The target is the bacterial chemotaxis protein CheX: MNPPPEITASDIIEAITAATHDVFSTMLGLQIEPRGGATEDDSPAAPTSGLIALIGLAGPWTGTGSVSASGDFACRMASALLMAPCDALNENVLDAIGEIANMVIGNVKTSLEDKVGPMGLSTPTVIYGHDFQTRSARIHRWTVVPFVCCSGPVSETLYVQMCLAPNREPGQGNVRAGLQMPQVLTA

The starting design is a 63-residue minibinder: MSERKKRLKKKAKEILGPDVDVEVYISDILSEEDRRILAEDEGGDDAAIIAALADYIIEPVEN

Computed backbone of the complex, before any changes:
Amino acid sequence: MNPPPEITASDIIEAITAATHDVFSTMLGLQIEPRGGATEDDSPAAPTSGLIALIGLAGPWTGTGSVSASGDFACRMASALLMAPCDALNENVLDAIGEIANMVIGNVKTSLEDKVGPMGLSTPTVIYGHDFQTRSARIHRWTVVPFVCCSGPVSETLYVQMCLAPNREPGQGNVRAGLQMPQVLTA
Amino acid sequence: MSERKKRLKKKAKEILGPDVDVEVYISDILSEEDRRILAEDEGGDDAAIIAALADYIIEPVEN
Repeated sequence: MNPPPEITASDIIEAITAATHDVFSTMLGLQIEPRGGATEDDSPAAPTSGLIALIGLAGPWTGTGSVSASGDFACRMASALLMAPCDALNENVLDAIGEIANMVIGNVKTSLEDKVGPMGLSTPTVIYGHDFQTRSARIHRWTVVPFVCCSGPVSETLYVQMCLAPNREPGQGNVRAGLQMPQVLTA
Repeated sequence: MSERKKRLKKKAKEILGPDVDVEVYISDILSEEDRRILAEDEGGDDAAIIAALADYIIEPVEN
């Protein structure tokens, strides 16, 4: 019988929900609510056109956190953060989305540190474009929390999501940082 | 664009592959405390960026 994991999907869902609400209300002045359907899924979510802001997490636990939205909602979030109009996915908007992801995922990691130990965050990477879909590249599962923002003229969806696994040192196995590494070469 | 970002963007595009209509933007956001654990040098941050991307498969919508 395996011991229970130190962290549960519920822990992650609660941390994501609190972090997202806090950042959106305090930094953006936007009301955002969970939309139900939070899952422990084997695939992350994104709109088929829009963006994904990715942040790596490393420490005794490793993984990835991300924020996904349409391009239109990204512009609205950026406008709110910068207190200036934004209407295209230019570098100002992409930087703003990276900052929002950093704040949200940073709050999530702080919330979880009592259970998983300290973690550092990578510099955000924003992937954006058209007509794409997402799947997990690894067997570890994603915790996916959908949100809705109804503050503007249309409802906008946000996905905040995370996958975490314990970091295993080389002497304990061949798995590293959420990647499955074949034992191919050491020289 | 710095040489570091050019290198990272090239690696990211290699992971994503040629068939998906996406672009990659590497942010300049620096929380010094958050990065202290990852990046005693830029190599740790670079590795974490690539590892995060490698957790995703991003592919064209079928049809």

The site centers on the target's strands, particularly the stretch from P124 to A137, along with neighboring loops and a helix bearing E91, L94 and D95. The binder pairs its two strands with that stretch and rests its helices alongside. All structures and effects on binding here are computational judgments of a predicted interface, not measurements.

## Step 1: Y56M

Y56, on the binder's second strand, sits against target P44, I52, L54, T134 and W142 and hydrogen-bonds to target S66 and Q161. What does Y56M do to binding?

It strengthens predicted binding and becomes the current lead. Methionine gives up the hydrogen bonds but keeps the packing, while binder D55 gains contacts with target H140 and W142. A flexible side chain probably fits this largely nonpolar pocket more comfortably.

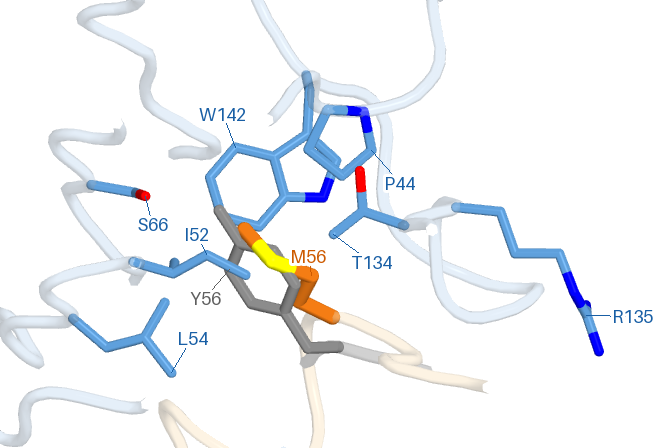
Y56M near target I52, L54 and W142, with the old side chain gray, the new one orange and target residues blue. Throughout, dashed lines are the polar contacts of just the one model drawn; a bond that most other predictions lack is treated as absent in the text.

## Step 2: V61A

V61, in the binder's tail, touches target T48, D131, F132 and Q133. What's the binding outcome of V61A?

No meaningful shift is predicted, so the lead stands. Alanine loses target T48 and Q133 but keeps F132 and a backbone hydrogen bond with D131, suggesting that the extra bulk adds little.

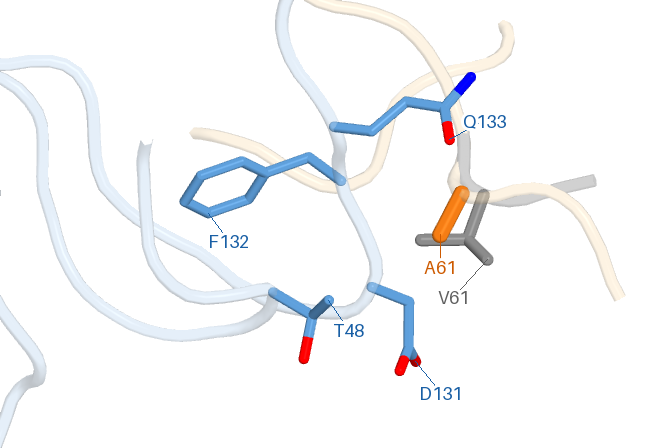
V61A beside target T48, D131, F132 and Q133.

## Step 3: A47V

A47, in the binder's third helix, has no lasting target contact. If the binder carried A47V, would it bind more strongly?

No, modelled binding stays about the same, and the mutation is left behind. Valine reaches target V175, apparently too peripheral a contact to matter.

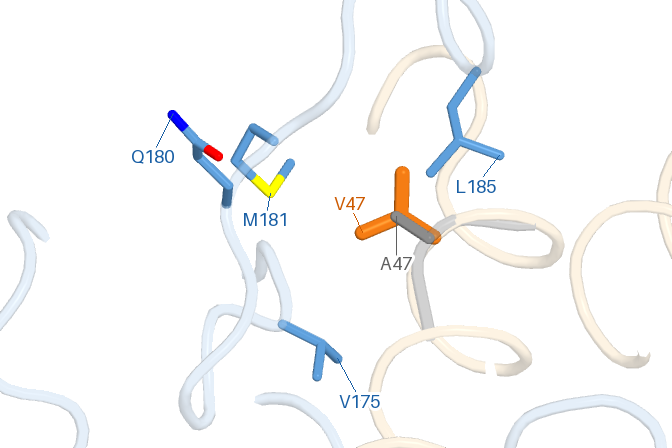
A47V near target V175, Q180, M181 and L185.

## Step 4: I37L and D41Y

In the binder's second helix, I37 rests on target G120, and D41 grazes target A58 and G59. How does binding shift, if at all, with I37L and D41Y?

It shifts upward in the prediction, and both join Y56M in the current lead. L37 covers target M119 and G120, Y41 lies across target A58, G59 and P60, and binder D34 gains a hydrogen bond to the backbone of target L121. Fuller coverage of these loops may explain the gain, though neither mutation is tested alone.

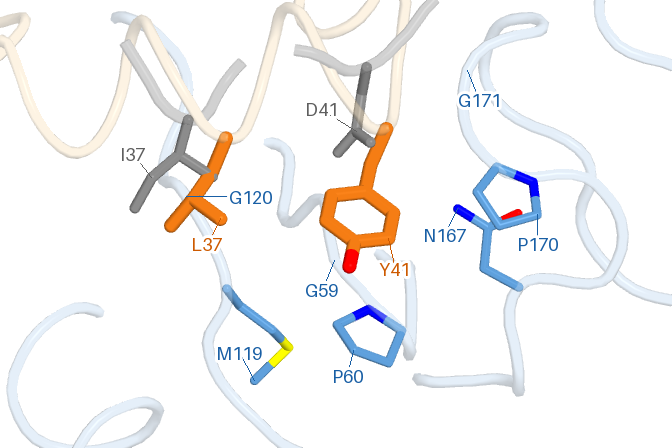
I37L and D41Y near target G59, P60, M119 and G120.

## Step 5: L38Q

L38, on the same binder helix, nestles against target G120, L121 and S122. Does L38Q undermine what the current lead does well?

Yes, predicted binding weakens, so leucine stays. Glutamine still reaches this loop, adding target A58 and a hydrogen bond to the G120 backbone. That bond probably cannot repay the cost of burying a polar amide.

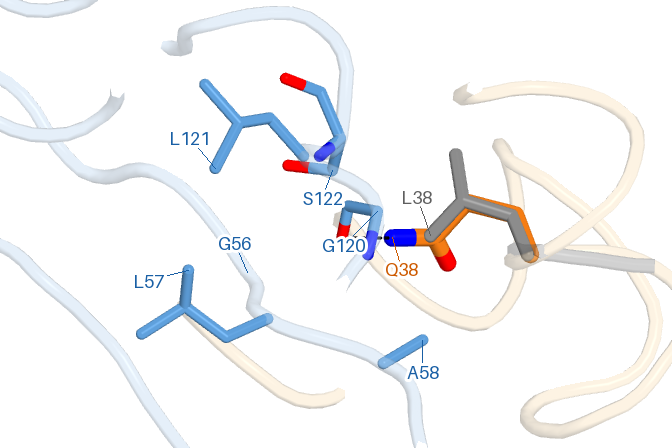
L38Q among target A58, G120, L121 and S122.

## Step 6: D45S

D45, in the binder's third helix, lies against target T123 and hydrogen-bonds to its backbone and side chain. What does D45S do to binding?

It weakens computed binding and is dropped. Serine keeps only the backbone bond, and target T123 trades contact with binder I49 for binder L30. Serine seems too short to hold the threonine fully.

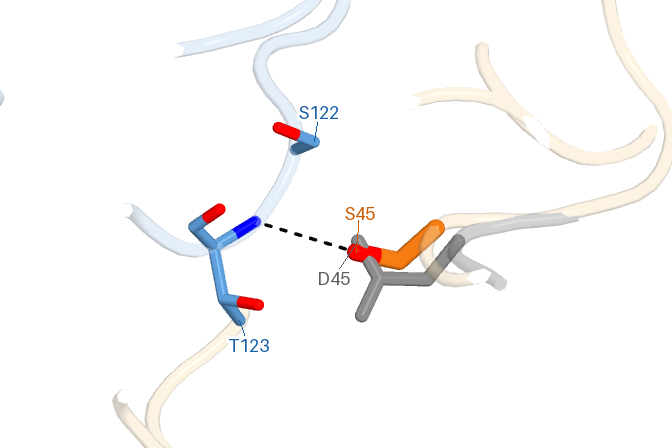
D45S beside target S122 and T123.

## Step 7: E14L

E14, in the binder's first helix, makes no steady contact with the target. What's the binding outcome of E14L?

The prediction shows no real change, and the lead is kept. Leucine finds no partner either, and contact changes along the binder's second helix have little net effect.

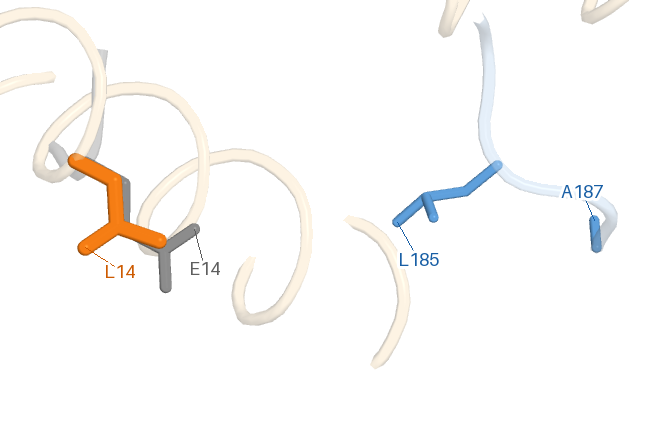
E14L with target L185 and A187.

## Step 8: E42D and D45E

Binder E42 hydrogen-bonds to the backbone of target N174, while binder D45 holds target T123. If the binder carried E42D and D45E, would binding get stronger?

No, it is predicted to weaken greatly, and neither is kept. D42 touches target A58 instead, E45 has no stable contact, and binder I29 loses target E99, N102 and P124. Both charges are preserved, so side-chain length likely matters, though the blame cannot be divided.

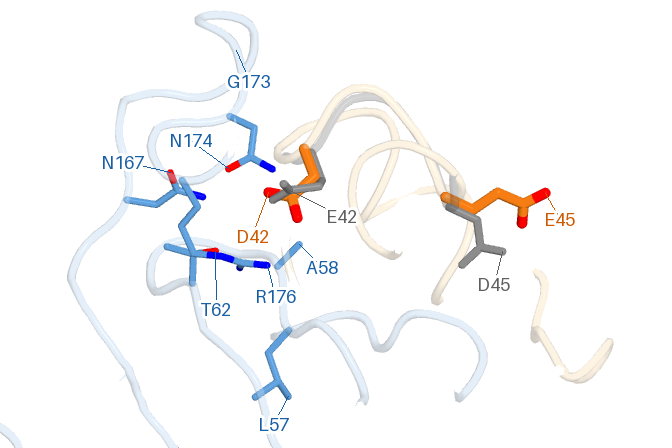
E42D and D45E with target A58, T62, N174 and R176.

## Step 9: I57L

I57, on the binder's second strand, pairs its backbone with target R135 and touches target R135 and A137. Does I57L move binding either way?

Modelled binding doesn't shift, so isoleucine remains. Leucine makes the same contacts, suggesting that exact shape is unimportant here.

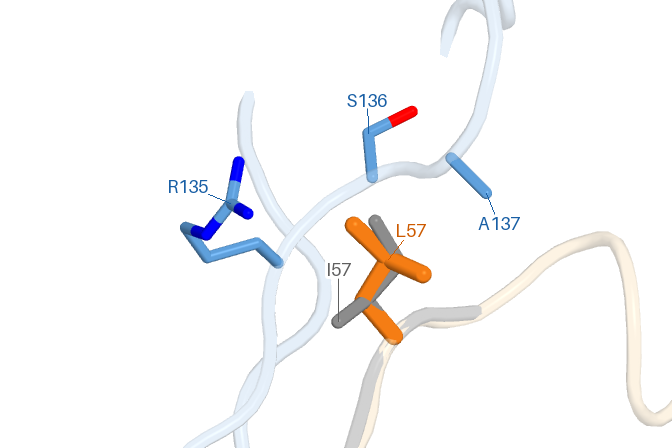
I57L beside target R135, S136 and A137.

## Step 10: M56Y

Binder M56 fills the pocket around target I52, L54 and W142. Does restoring tyrosine with M56Y undermine the current lead?

Yes, predicted binding falls, and methionine stays. The hydrogen bonds to target S66 and Q161 return, but binder V24, D55 and I58 lose packing against target I127, C163 and I52, respectively. In keeping with step 1, the rigid ring may hinder its neighbors from settling.

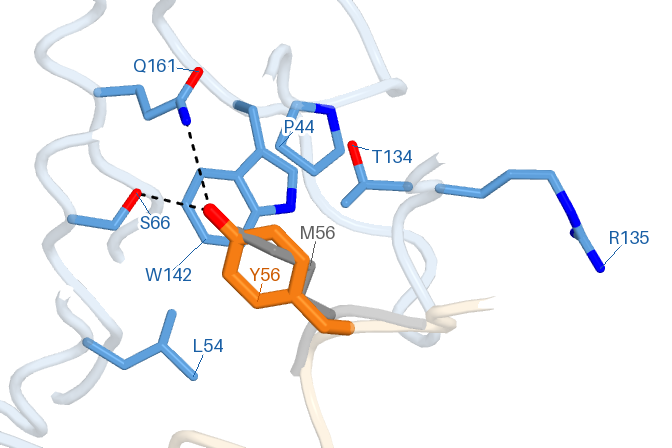
M56Y among target L54, S66, W142 and Q161.

## Step 11: R4P and I57Y

R4, in the binder's first helix, only brushes target T123, while binder I57 lies against target R135 and A137. What do R4P and I57Y do to binding?

They weaken it in the model and are discarded. Y57 preserves its contacts and P4 has none, while binder V24 and I29 lose packing. Proline may disturb the helix, but an effect of the tyrosine cannot be excluded.

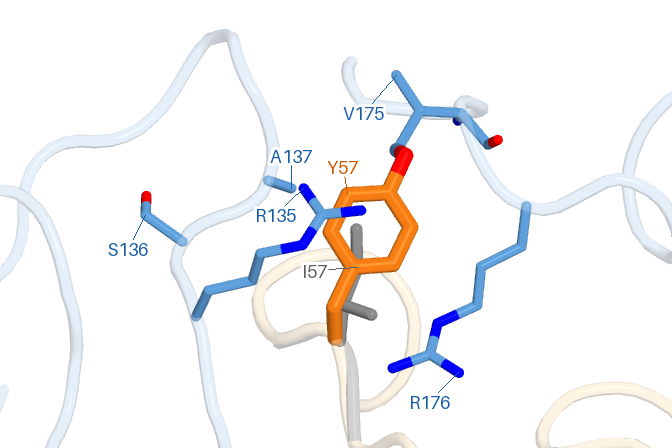
I57Y near target R135, S136 and A137.

## Step 12: I26Y

I26, on the binder's first strand, skims target T123, P124 and T125. What's the binding outcome of I26Y?

No appreciable shift is computed, leaving the lead unchanged. Tyrosine lies on target P124 and T125 and hydrogen-bonds to the latter, but binder S27 loses its backbone bond with P124, and binder V24 leaves target I127. Gains and losses seem to cancel.

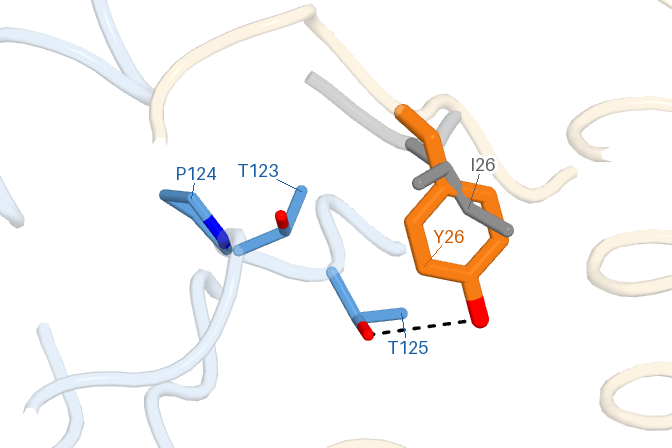
I26Y beside target T123, P124 and T125.

## Step 13: V24K

V24, also on the binder's first strand, presses against target I127. If the binder carried V24K, would binding get stronger?

No, predicted binding drops sharply, so valine stays. Lysine loses target I127 and scarcely reaches target V126, while binder S27 loses packing with target P124. A long, charged side chain probably cannot fit this nonpolar contact.

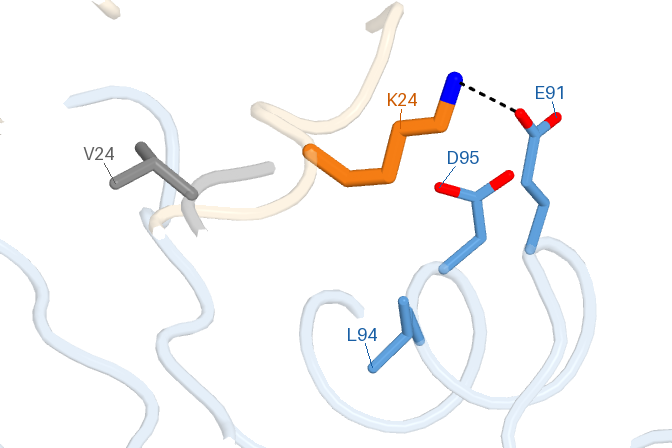
V24K with target E91, L94 and D95, the old binder superimposed on the new pose.

## Step 14: Y25P and E59L

Binder Y25 pairs its backbone with target V126, touches target E91, L94 and D95, and hydrogen-bonds to D95. Binder E59 hydrogen-bonds to target Q133 and forms a salt bridge with target R135. How does binding shift, if at all, with Y25P and E59L?

It shifts far downward in the prediction, and both are dropped. P25 touches only target P124, and the first strand slips, with binder D21 pairing with target Y128 instead of H130. L59 keeps its backbone pairing but loses the side-chain bonds. Proline, lacking a backbone NH, plausibly disrupts the strand, though either mutation could contribute.

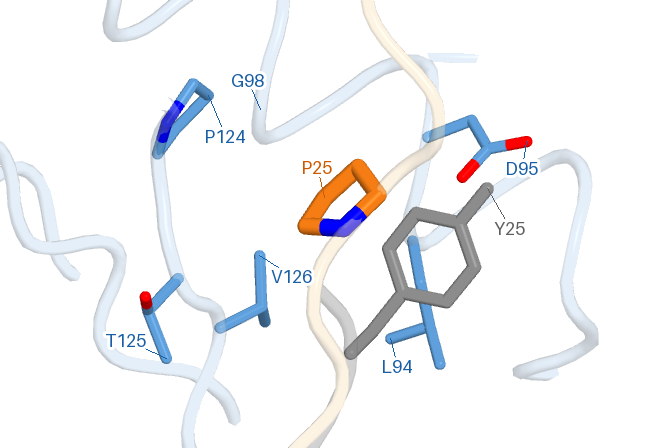
Y25P with target L94, D95, P124 and V126, the old binder overlaid on the new pose.

## Step 15: L16G and E42D

L16, in the binder's first helix, leans on target I127, and binder E42 bonds to the backbone of target N174. Do L16G and E42D undermine the current lead?

Yes, computed binding is much weaker, and neither carries forward. Target I127 loses both G16 and V24 of the binder, while D42 touches target A58 and hydrogen-bonds to target N174. Glycine may loosen the nonpolar cluster, but E42D also features in step 8's large drop and remains a suspect.

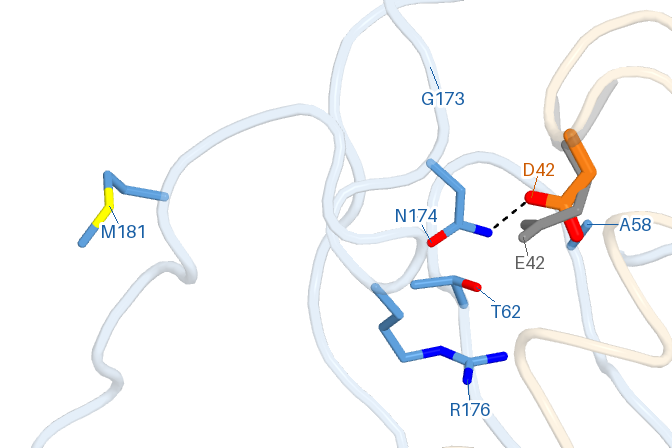
E42D near target A58, T62, N174 and R176.

## Step 16: E40I and I57K

E40, in the binder's second helix, has no persistent target contact, while binder I57 touches target R135 and A137. What do E40I and I57K do to binding?

Nothing notable; predicted binding holds steady, as does the lead. I40 stays clear of the target, and K57 loses target A137 but keeps its packing and backbone bond with target R135. Backbone pairing may matter more here than the side chain.

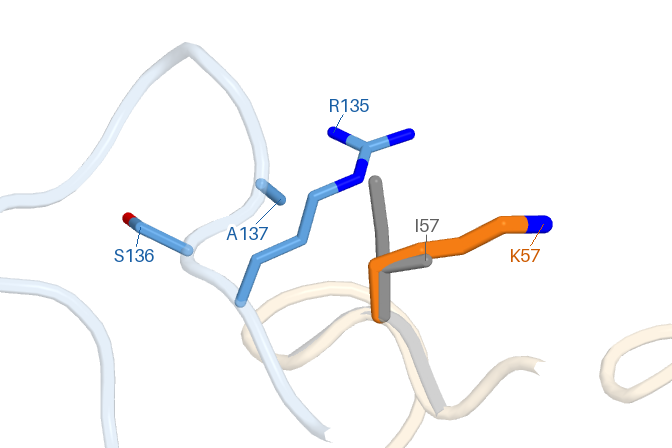
I57K beside target R135, S136 and A137.

## What CheX wants from a binder

The best design carries I37L, D41Y and Y56M, and its confidently modelled interface is predicted to bind far better than the start: MSERKKRLKKKAKEILGPDVDVEVYISDILSEEDRRLLAEYEGGDDAAIIAALADMIIEPVEN

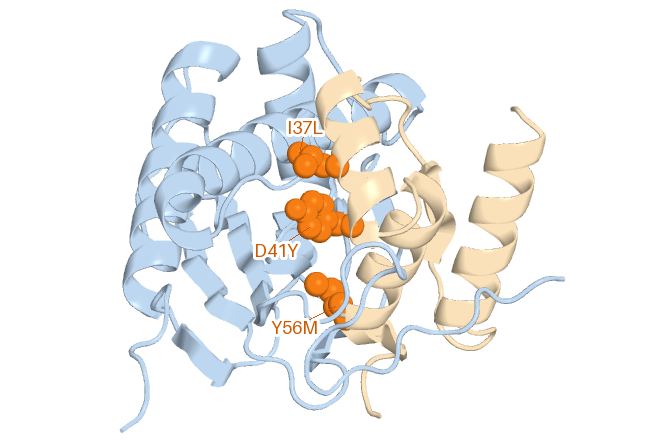
The final complex, with the target pale blue, the binder pale orange and side chains changed from the start as orange spheres.

The predictions favor intact binder strands paired along target P124 to A137, with nonpolar side chains around target I127, especially binder V24 and probably L16. The pocket at target I52, L54 and W142 prefers methionine to tyrosine at binder position 56. The target loops around P60 and G120 favor leucine at binder position 38 and the combination of L37 and Y41, while target T123 is best served by binder D45. Binder Y25, E42 and E59 are prudent to keep, although each is changed only alongside another mutation.

Binder positions 14, 26, 40, 47, 57 and 61 accept some substitutions without predicted gain. The predictions argue against charge at position 24, trading snug nonpolar packing for a hydrogen bond, and changing the length of D45, and, less certainly, against proline or glycine within the binder's helices and strands.